Substitutions in a minibinder against a Microcella protein

A lone tryptophan sits on a strand of our target, the pyridoxamine 5'-phosphate oxidase N-terminal domain-containing protein from Microcella. Nearby runs a helical stretch rich in alanine, and an 83-residue minibinder lies across both. The structures and outcomes described here come from computation and, though plausible, have not been checked by measurement.

Target: MTDAASFLSLADEQYVLLTTTRRSGVDVATPVWVGRDGDALIVTTAASAGKTKRIRHTPRVTLQACDRVGAPTPGAPVVEGRAIVDESAEARERLDRAYREKYGAAYAAIRALQKVRGRSAGSSVVLRITQG

Starting binder: QEEEFSEEERELIKELKEVFQEFRKNPKDFEEFVYNLKYEFKLENEEKADELLALFQEVAKTKDEESMFKFLRFFLRLFKASQ

Modelled complex:
């Protein structure tokens, strides 16, 4: 099996533990929903979120299968990735489609609320994560 | 009906009613939704999150249109208050 197939299979997990790094070098791990777009994993989060800010200055991340509170799945490997913040409408559309299929009503409800709040609150972004 | 909803809010209510029927079929999806509300929208008040879960449990049990409307109204107010 190639490392690429193992990396992309993380998109089959309900949650992955996404670890990003502060400028100080301190790691911060948060559980996130995850999807797939071609050769990348895709995550959505607030534009103002700490993980978004950390990724902008330090794109190296790690991912590991976990439960919804961030406890790693026993035996799950930690894999390395490189994340970029993608603010394009195309990335949003592809993520919305993938997440609606994967997460169903939970995502549909969250997305609807984001649209209501988007007029006065910060927007959400797509984190596009490739292997490496 | 004491409250007026904007056209946007009425469209949201229609959309949420549709997905709410999906929540009744799979209550784990509703727990997933509420859990992610805390992280996606930075709801710091656990009492409000607990109240939302209690309202959902009542709606899931009764299938009552009035209970669903109470849930949606509380839900929308929660996001308005967090602005």

Each variant is built on the best design so far, the incumbent, and compared with it.

In binder helix 2, E32 hydrogen-bonds to target Q14, Y15 and W33 and touches A106, while N36 hydrogen-bonds to target Y15 and touches W33 and I110. Is the binder worse after E32Y and N36W?

Result: No, it is predicted to bind about the same, and the incumbent stays. Y32 lies against target Q14, Y15, W33 and Y103, and W36 against target W33 and I110. Added aromatic contact may offset the lost hydrogen bonds.

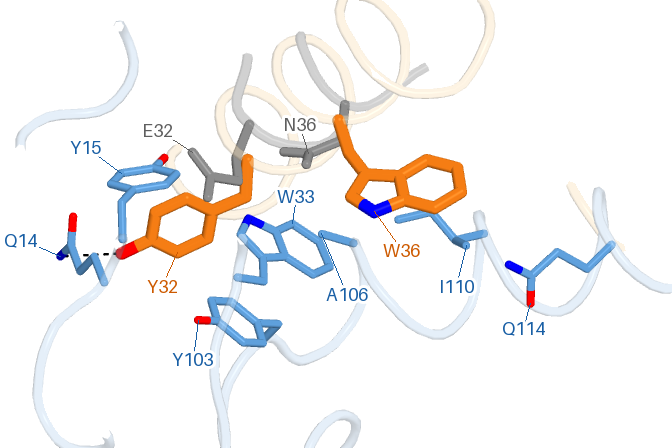
E32Y and N36W, with old side chains gray, new ones orange, and target residues including Y15 and W33 blue. These views use one predicted model apiece and draw its polar contacts as dashes; the text goes by what most predictions agree on, which may be fewer bonds.

F23, in binder helix 1, covers target A105, A106 and A109. True or false: F23G strengthens binding.

Result: False; predicted binding gets far weaker, and the binder has no reliable placement. Small alanines leave room for a broad ring, and glycine probably leaves that space empty while also loosening the helix.

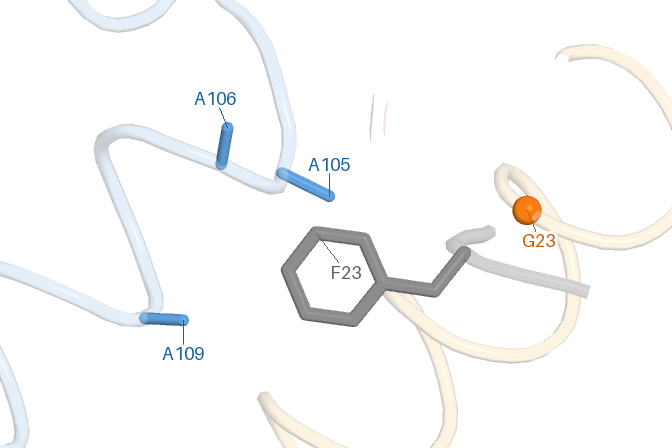
F23G beside target A105, A106 and A109.

Next to E32 and its hydrogen bonds, binder F33 contacts target A106, A109, I110 and L113. Following E32L and F33N, how does the binder compare with the incumbent?

Result: It is predicted to bind far worse, with no dependable bound arrangement. Putting a polar amide on that nonpolar patch is a plausible cause, though this pair alone cannot separate the substitutions.

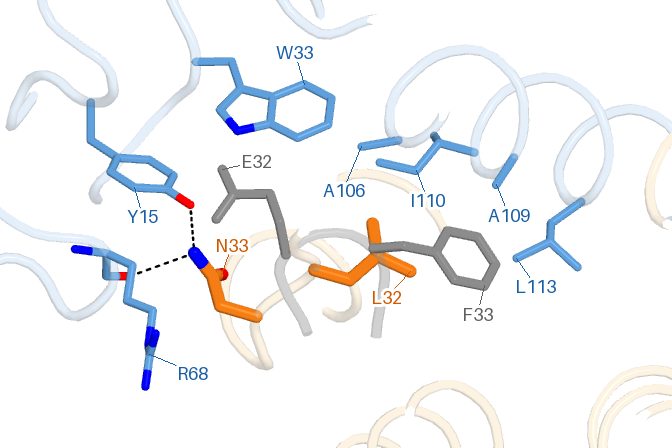
E32L and F33N with target Y15, W33, A109, I110 and L113.

Binder V19, in helix 1, touches target A105, A108 and A109; K70, in helix 4, makes no lasting contact. Are V19I and K70E worth making?

Result: Probably, yes. A gain is predicted, and both enter the incumbent. I19 meets the same alanines, and binder Q83 now reaches target R117. The extra carbon may improve the fit, but the charge reversal could also contribute.

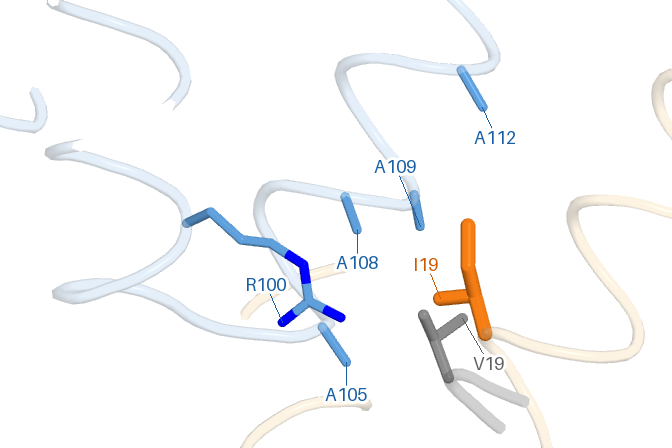
V19I near target A105, A108 and A109.

Binder F23 rests on its alanines, while D29, in helix 2, grazes target Y103, A105 and A106. Is F23L with D29N a gain, a loss, or neutral?

Result: A large predicted loss, leaving the binder's position uncertain. Both variants that remove the F23 ring fail alike, which suggests that even leucine cannot replace it, although D29N may share the blame.

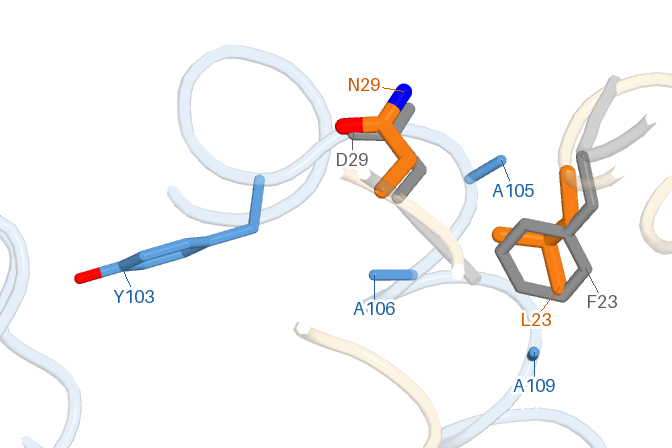
F23L and D29N with target Y103, A105, A106 and A109.

K42 sits in a binder loop, without sustained target contact. Is the binder worse after K42E?

Result: Yes, it is predicted to bind far worse. E42 also stays off the target. Binder Y39 gains contact with target P31 and binder Q83 leaves target R117, but these shifts hardly explain so large a fall.

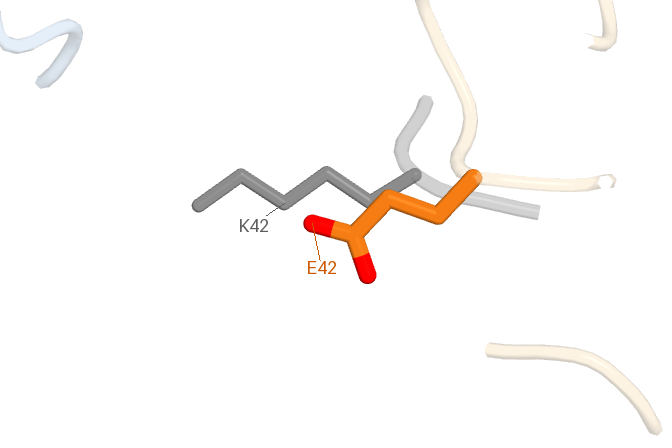
K42E, with no target residue close enough to draw.

Binder L16, in helix 1, touches target A109, and F41, in helix 2, lies against target I110, Q114 and R117. True or false: L16I with F41E strengthens binding.

Result: False; modelled binding weakens. I16 only brushes target A112 and V116, and E41 scarcely reaches target R117. Both positions give up nonpolar contact, so either could be responsible.

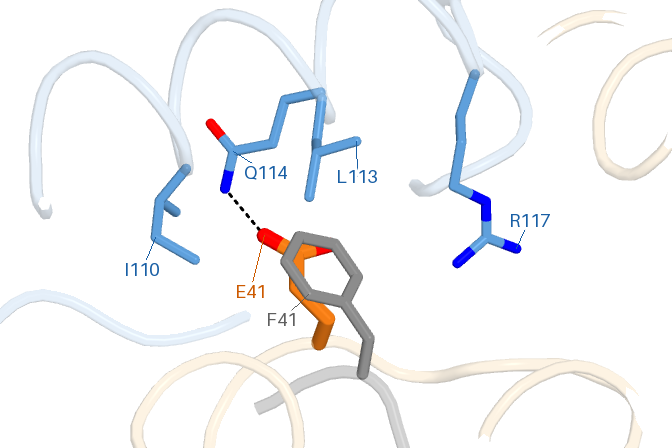
F41E facing target I110, L113, Q114 and R117.

Binder F20, in helix 1, has no regular target partner, whereas F75, in helix 4, leans on target L113. How does the variant with F20I and F75H compare with the incumbent?

Result: Its predicted binding is worse. H75 still meets target L113, and I20 remains uninvolved. The more polar histidine may suit leucine less well, or losing F20 may disturb the binder's core.

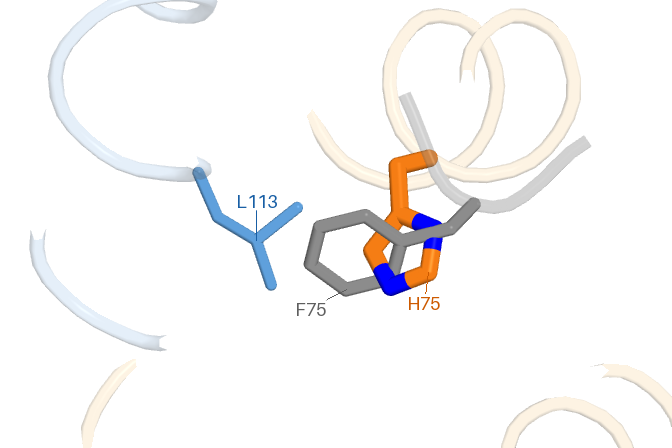
F75H at target L113, with the old binder overlaid on the new pose.

K38, in binder helix 2, makes no persistent contact with the target. Is K38L worth making?

Result: Probably not; binding is predicted to fall. L38 finds no partner either. Binder Y35 loses target V69 while binder Y39 gains target P31, an exchange that leaves the cause unclear.

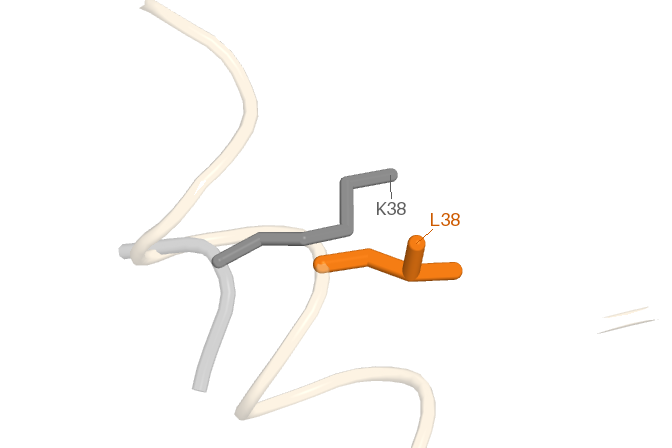
K38L, with no target residue within drawing range.

Binder E22, in helix 1, forms a salt bridge with target R100 and touches A105; the binder's terminal Q83 rests against target R117. Would you label E22G with Q83E gain, loss, or neutral?

Result: Loss, predicted to be large. G22 loses its contacts, E83 still touches target R117, and the bridge from binder E8 to target R119 disappears. Lost charge pairs and a glycine within a helix are both plausible causes.

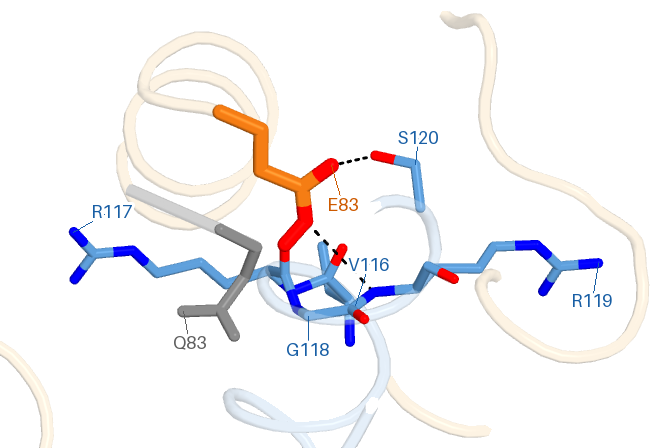
Q83E near target V116, R117 and R119, with the old binder overlaid on the new pose.

In binder helix 1, E8 forms a salt bridge with target R119, and E15 touches target A112. Is the binder worse after E8Q and E15M?

Result: Yes, it is expected to bind worse. Q8 disengages, and M15 only skims target A112 and K115. Removing two acids probably reduces attraction to this positively charged end of the target helix.

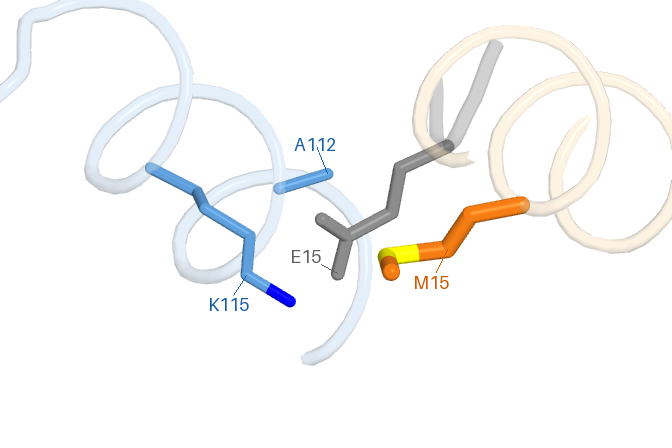
E15M beside target A112 and K115.

Binder I19 sits over target A105, A108 and A109. True or false: I19W strengthens binding.

Result: False; computed binding gets weaker. W19 keeps target A105 and A108 but loses A109. The rigid indole seems too bulky to settle where isoleucine fits.

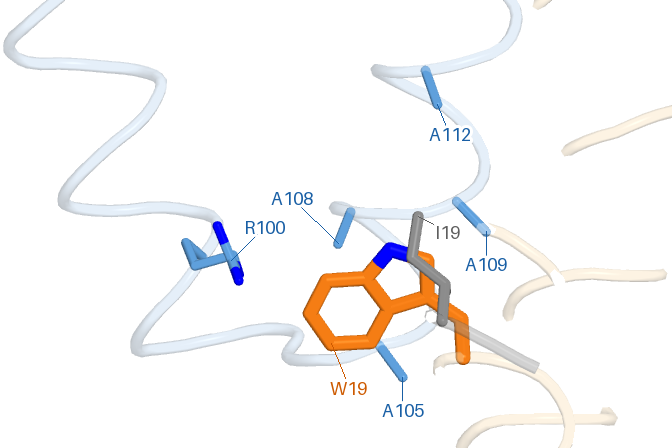
I19W with target A105, A108 and A109.

A49, in binder helix 3, has no stable target contact. Following A49R, how does the binder compare with the incumbent?

Result: It is predicted to bind better, and A49R is carried forward. R49 makes no stable contact either, but binder Y39 now touches target P31 and hydrogen-bonds to the target's R68 backbone, and binder E40 bonds to target Q114. The benefit appears indirect, and its mechanism is unclear.

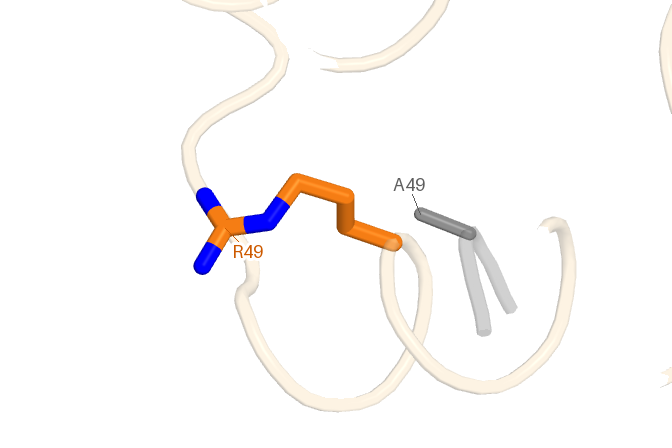
A49R, with no target residue near enough to show.

Binder E32 hydrogen-bonds to target Q14, Y15 and W33, and F41 covers target I110, L113, Q114 and R117. Are E32D and F41W worth making?

Result: Probably not; a drop in binding is predicted. W41 keeps the same partners, while D32 bonds to target Q14 and Y15 but loses W33 and A106. Aspartate may be too short, though a cost from the larger ring cannot be excluded.

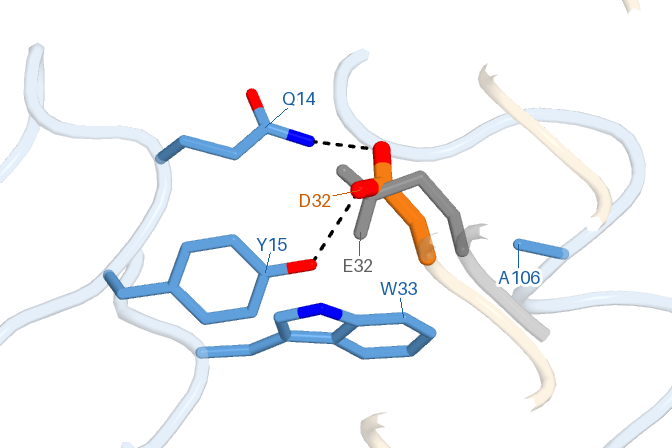
E32D with target Q14, Y15, W33 and A106.

Binder L12, in helix 1, contacts target A112, L113 and V116, and E32 holds its hydrogen bonds around the target tryptophan. Is L12F with E32D a gain, a loss, or neutral?

Result: A predicted loss. F12 retains the leucine's partners, but D32 keeps only a bond to target Q14. Suspicion again falls on the shortened acid, although it is not tested alone.

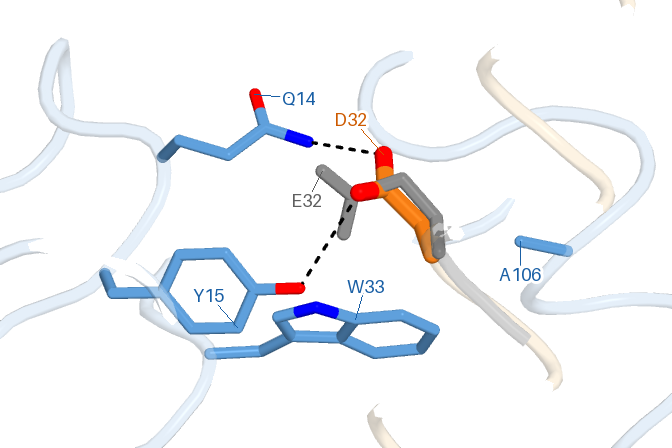
E32D facing target Q14, Y15, W33 and A106.

The ring of binder F41 spans target I110, L113, Q114 and R117. Is the binder worse after F41E alone?

Result: Yes, modelled binding is worse. E41 forms a salt bridge with target R117 and still touches L113, but loses I110 and Q114. A charge pair must compete with water, and apparently does not repay the lost nonpolar contact.

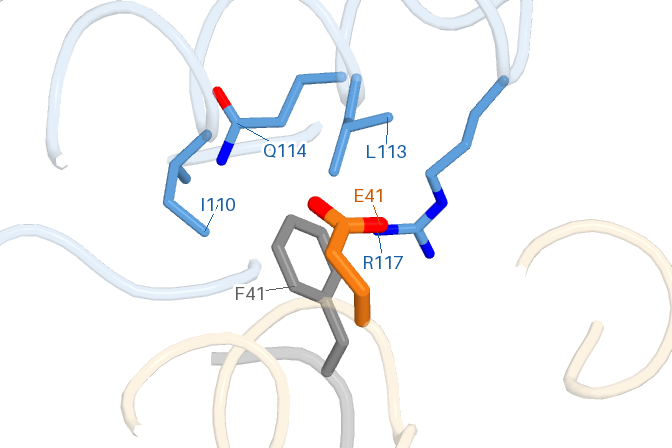
F41E beside target I110, L113, Q114 and R117.

Binder E32 still hydrogen-bonds to target Q14, Y15 and W33 and touches A106. True or false: E32L alone strengthens binding.

Result: True, predicted binding improves, and this variant becomes the incumbent. L32 nestles among target Q14, Y15, W33, Y103 and A106; binder Y35 gains a hydrogen bond to target R68, and binder Y39 meets target Y15. This aromatic pocket probably accepts leucine more readily than a charge that must shed water. The earlier failure of E32L with F33N now points to F33N.

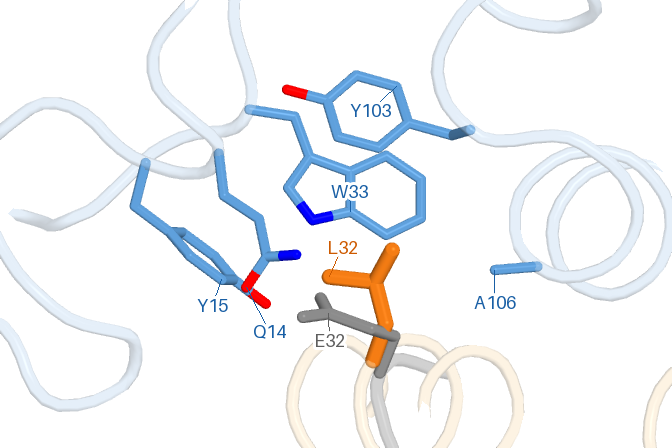
E32L among target Q14, Y15, W33, Y103 and A106.

Binder D29 lightly touches target A106, while F41 covers its patch from target I110 to R117. Following D29Q and F41E, how does the binder compare with the incumbent?

Result: It is predicted to bind worse. Q29 hydrogen-bonds to the target backbone at A105 and A106, and E41 bonds to target Q114 and pairs with R117. Every variant carrying F41E loses ground, suggesting that these polar contacts cannot replace the ring.

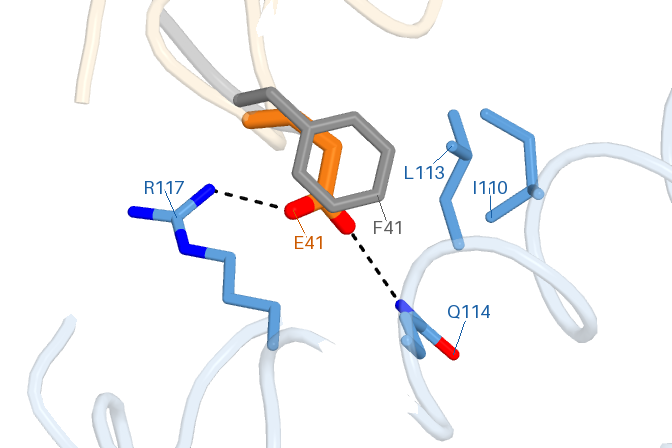
F41E with target I110, L113, Q114 and R117.

L37, in binder helix 2, makes only glancing contact with target I110 and L113. Is L37Q worth making?

Result: Probably not; binding is predicted to fall sharply. Q37 has no lasting target contact, binder L16 loses target A109, and binder Y35 loses its bond to target R68. Such scattered changes suggest that leucine helps hold the binding helices in place.

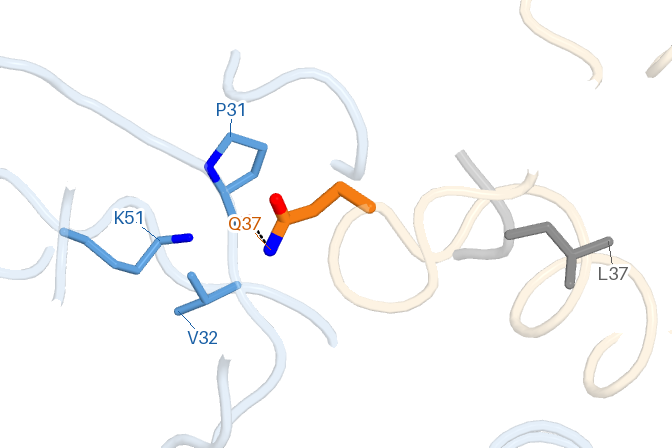
L37Q with target P31, V32 and K51, the old binder overlaid on the new pose.

The best design overall carries V19I, E32L, A49R and K70E, and is predicted to bind far better than the starting binder.

Final binder: QEEEFSEEERELIKELKEIFQEFRKNPKDFELFVYNLKYEFKLENEEKRDELLALFQEVAKTKDEESMFEFLRFFLRLFKASQ

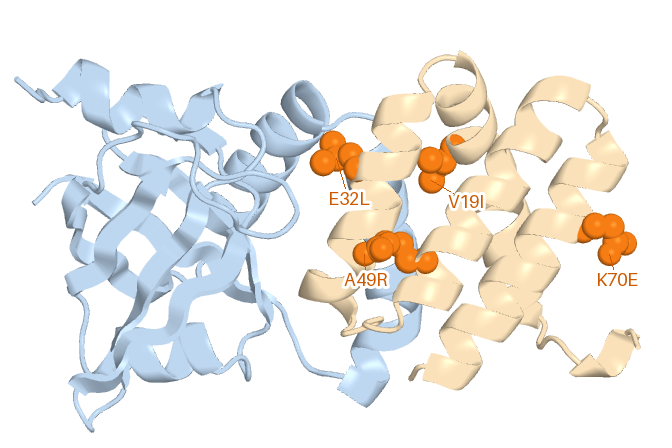
The final complex, with the target pale blue, the binder pale orange, and side chains that differ from the start as orange spheres.

What, then, does this target want? Along its helix, the predictions favor nonpolar side chains of fitting size: binder I19 and F23 over target A105 and A109, and binder F33 and F41 over target I110 and L113, supported by binder L12, L16, L37 and F75. In the pocket formed by target Y15, W33 and Y103, they favor leucine at binder position 32. At the rim, the favored design has binder E31, Y35 and Y39 engaging target R68, and binder E40 bonding to target Q114.

The predictions argue against giving up the rings at binder positions 23, 33 and 41, placing tryptophan at 19, or making 37 polar. Less certainly, since those substitutions come in pairs, they disfavor aspartate at 32 and removing the acids at 8, 15 and 22. Away from the interface, they favor R49 and keeping K38 and K42 in the binder, so a residue that makes no contact is not necessarily free to change.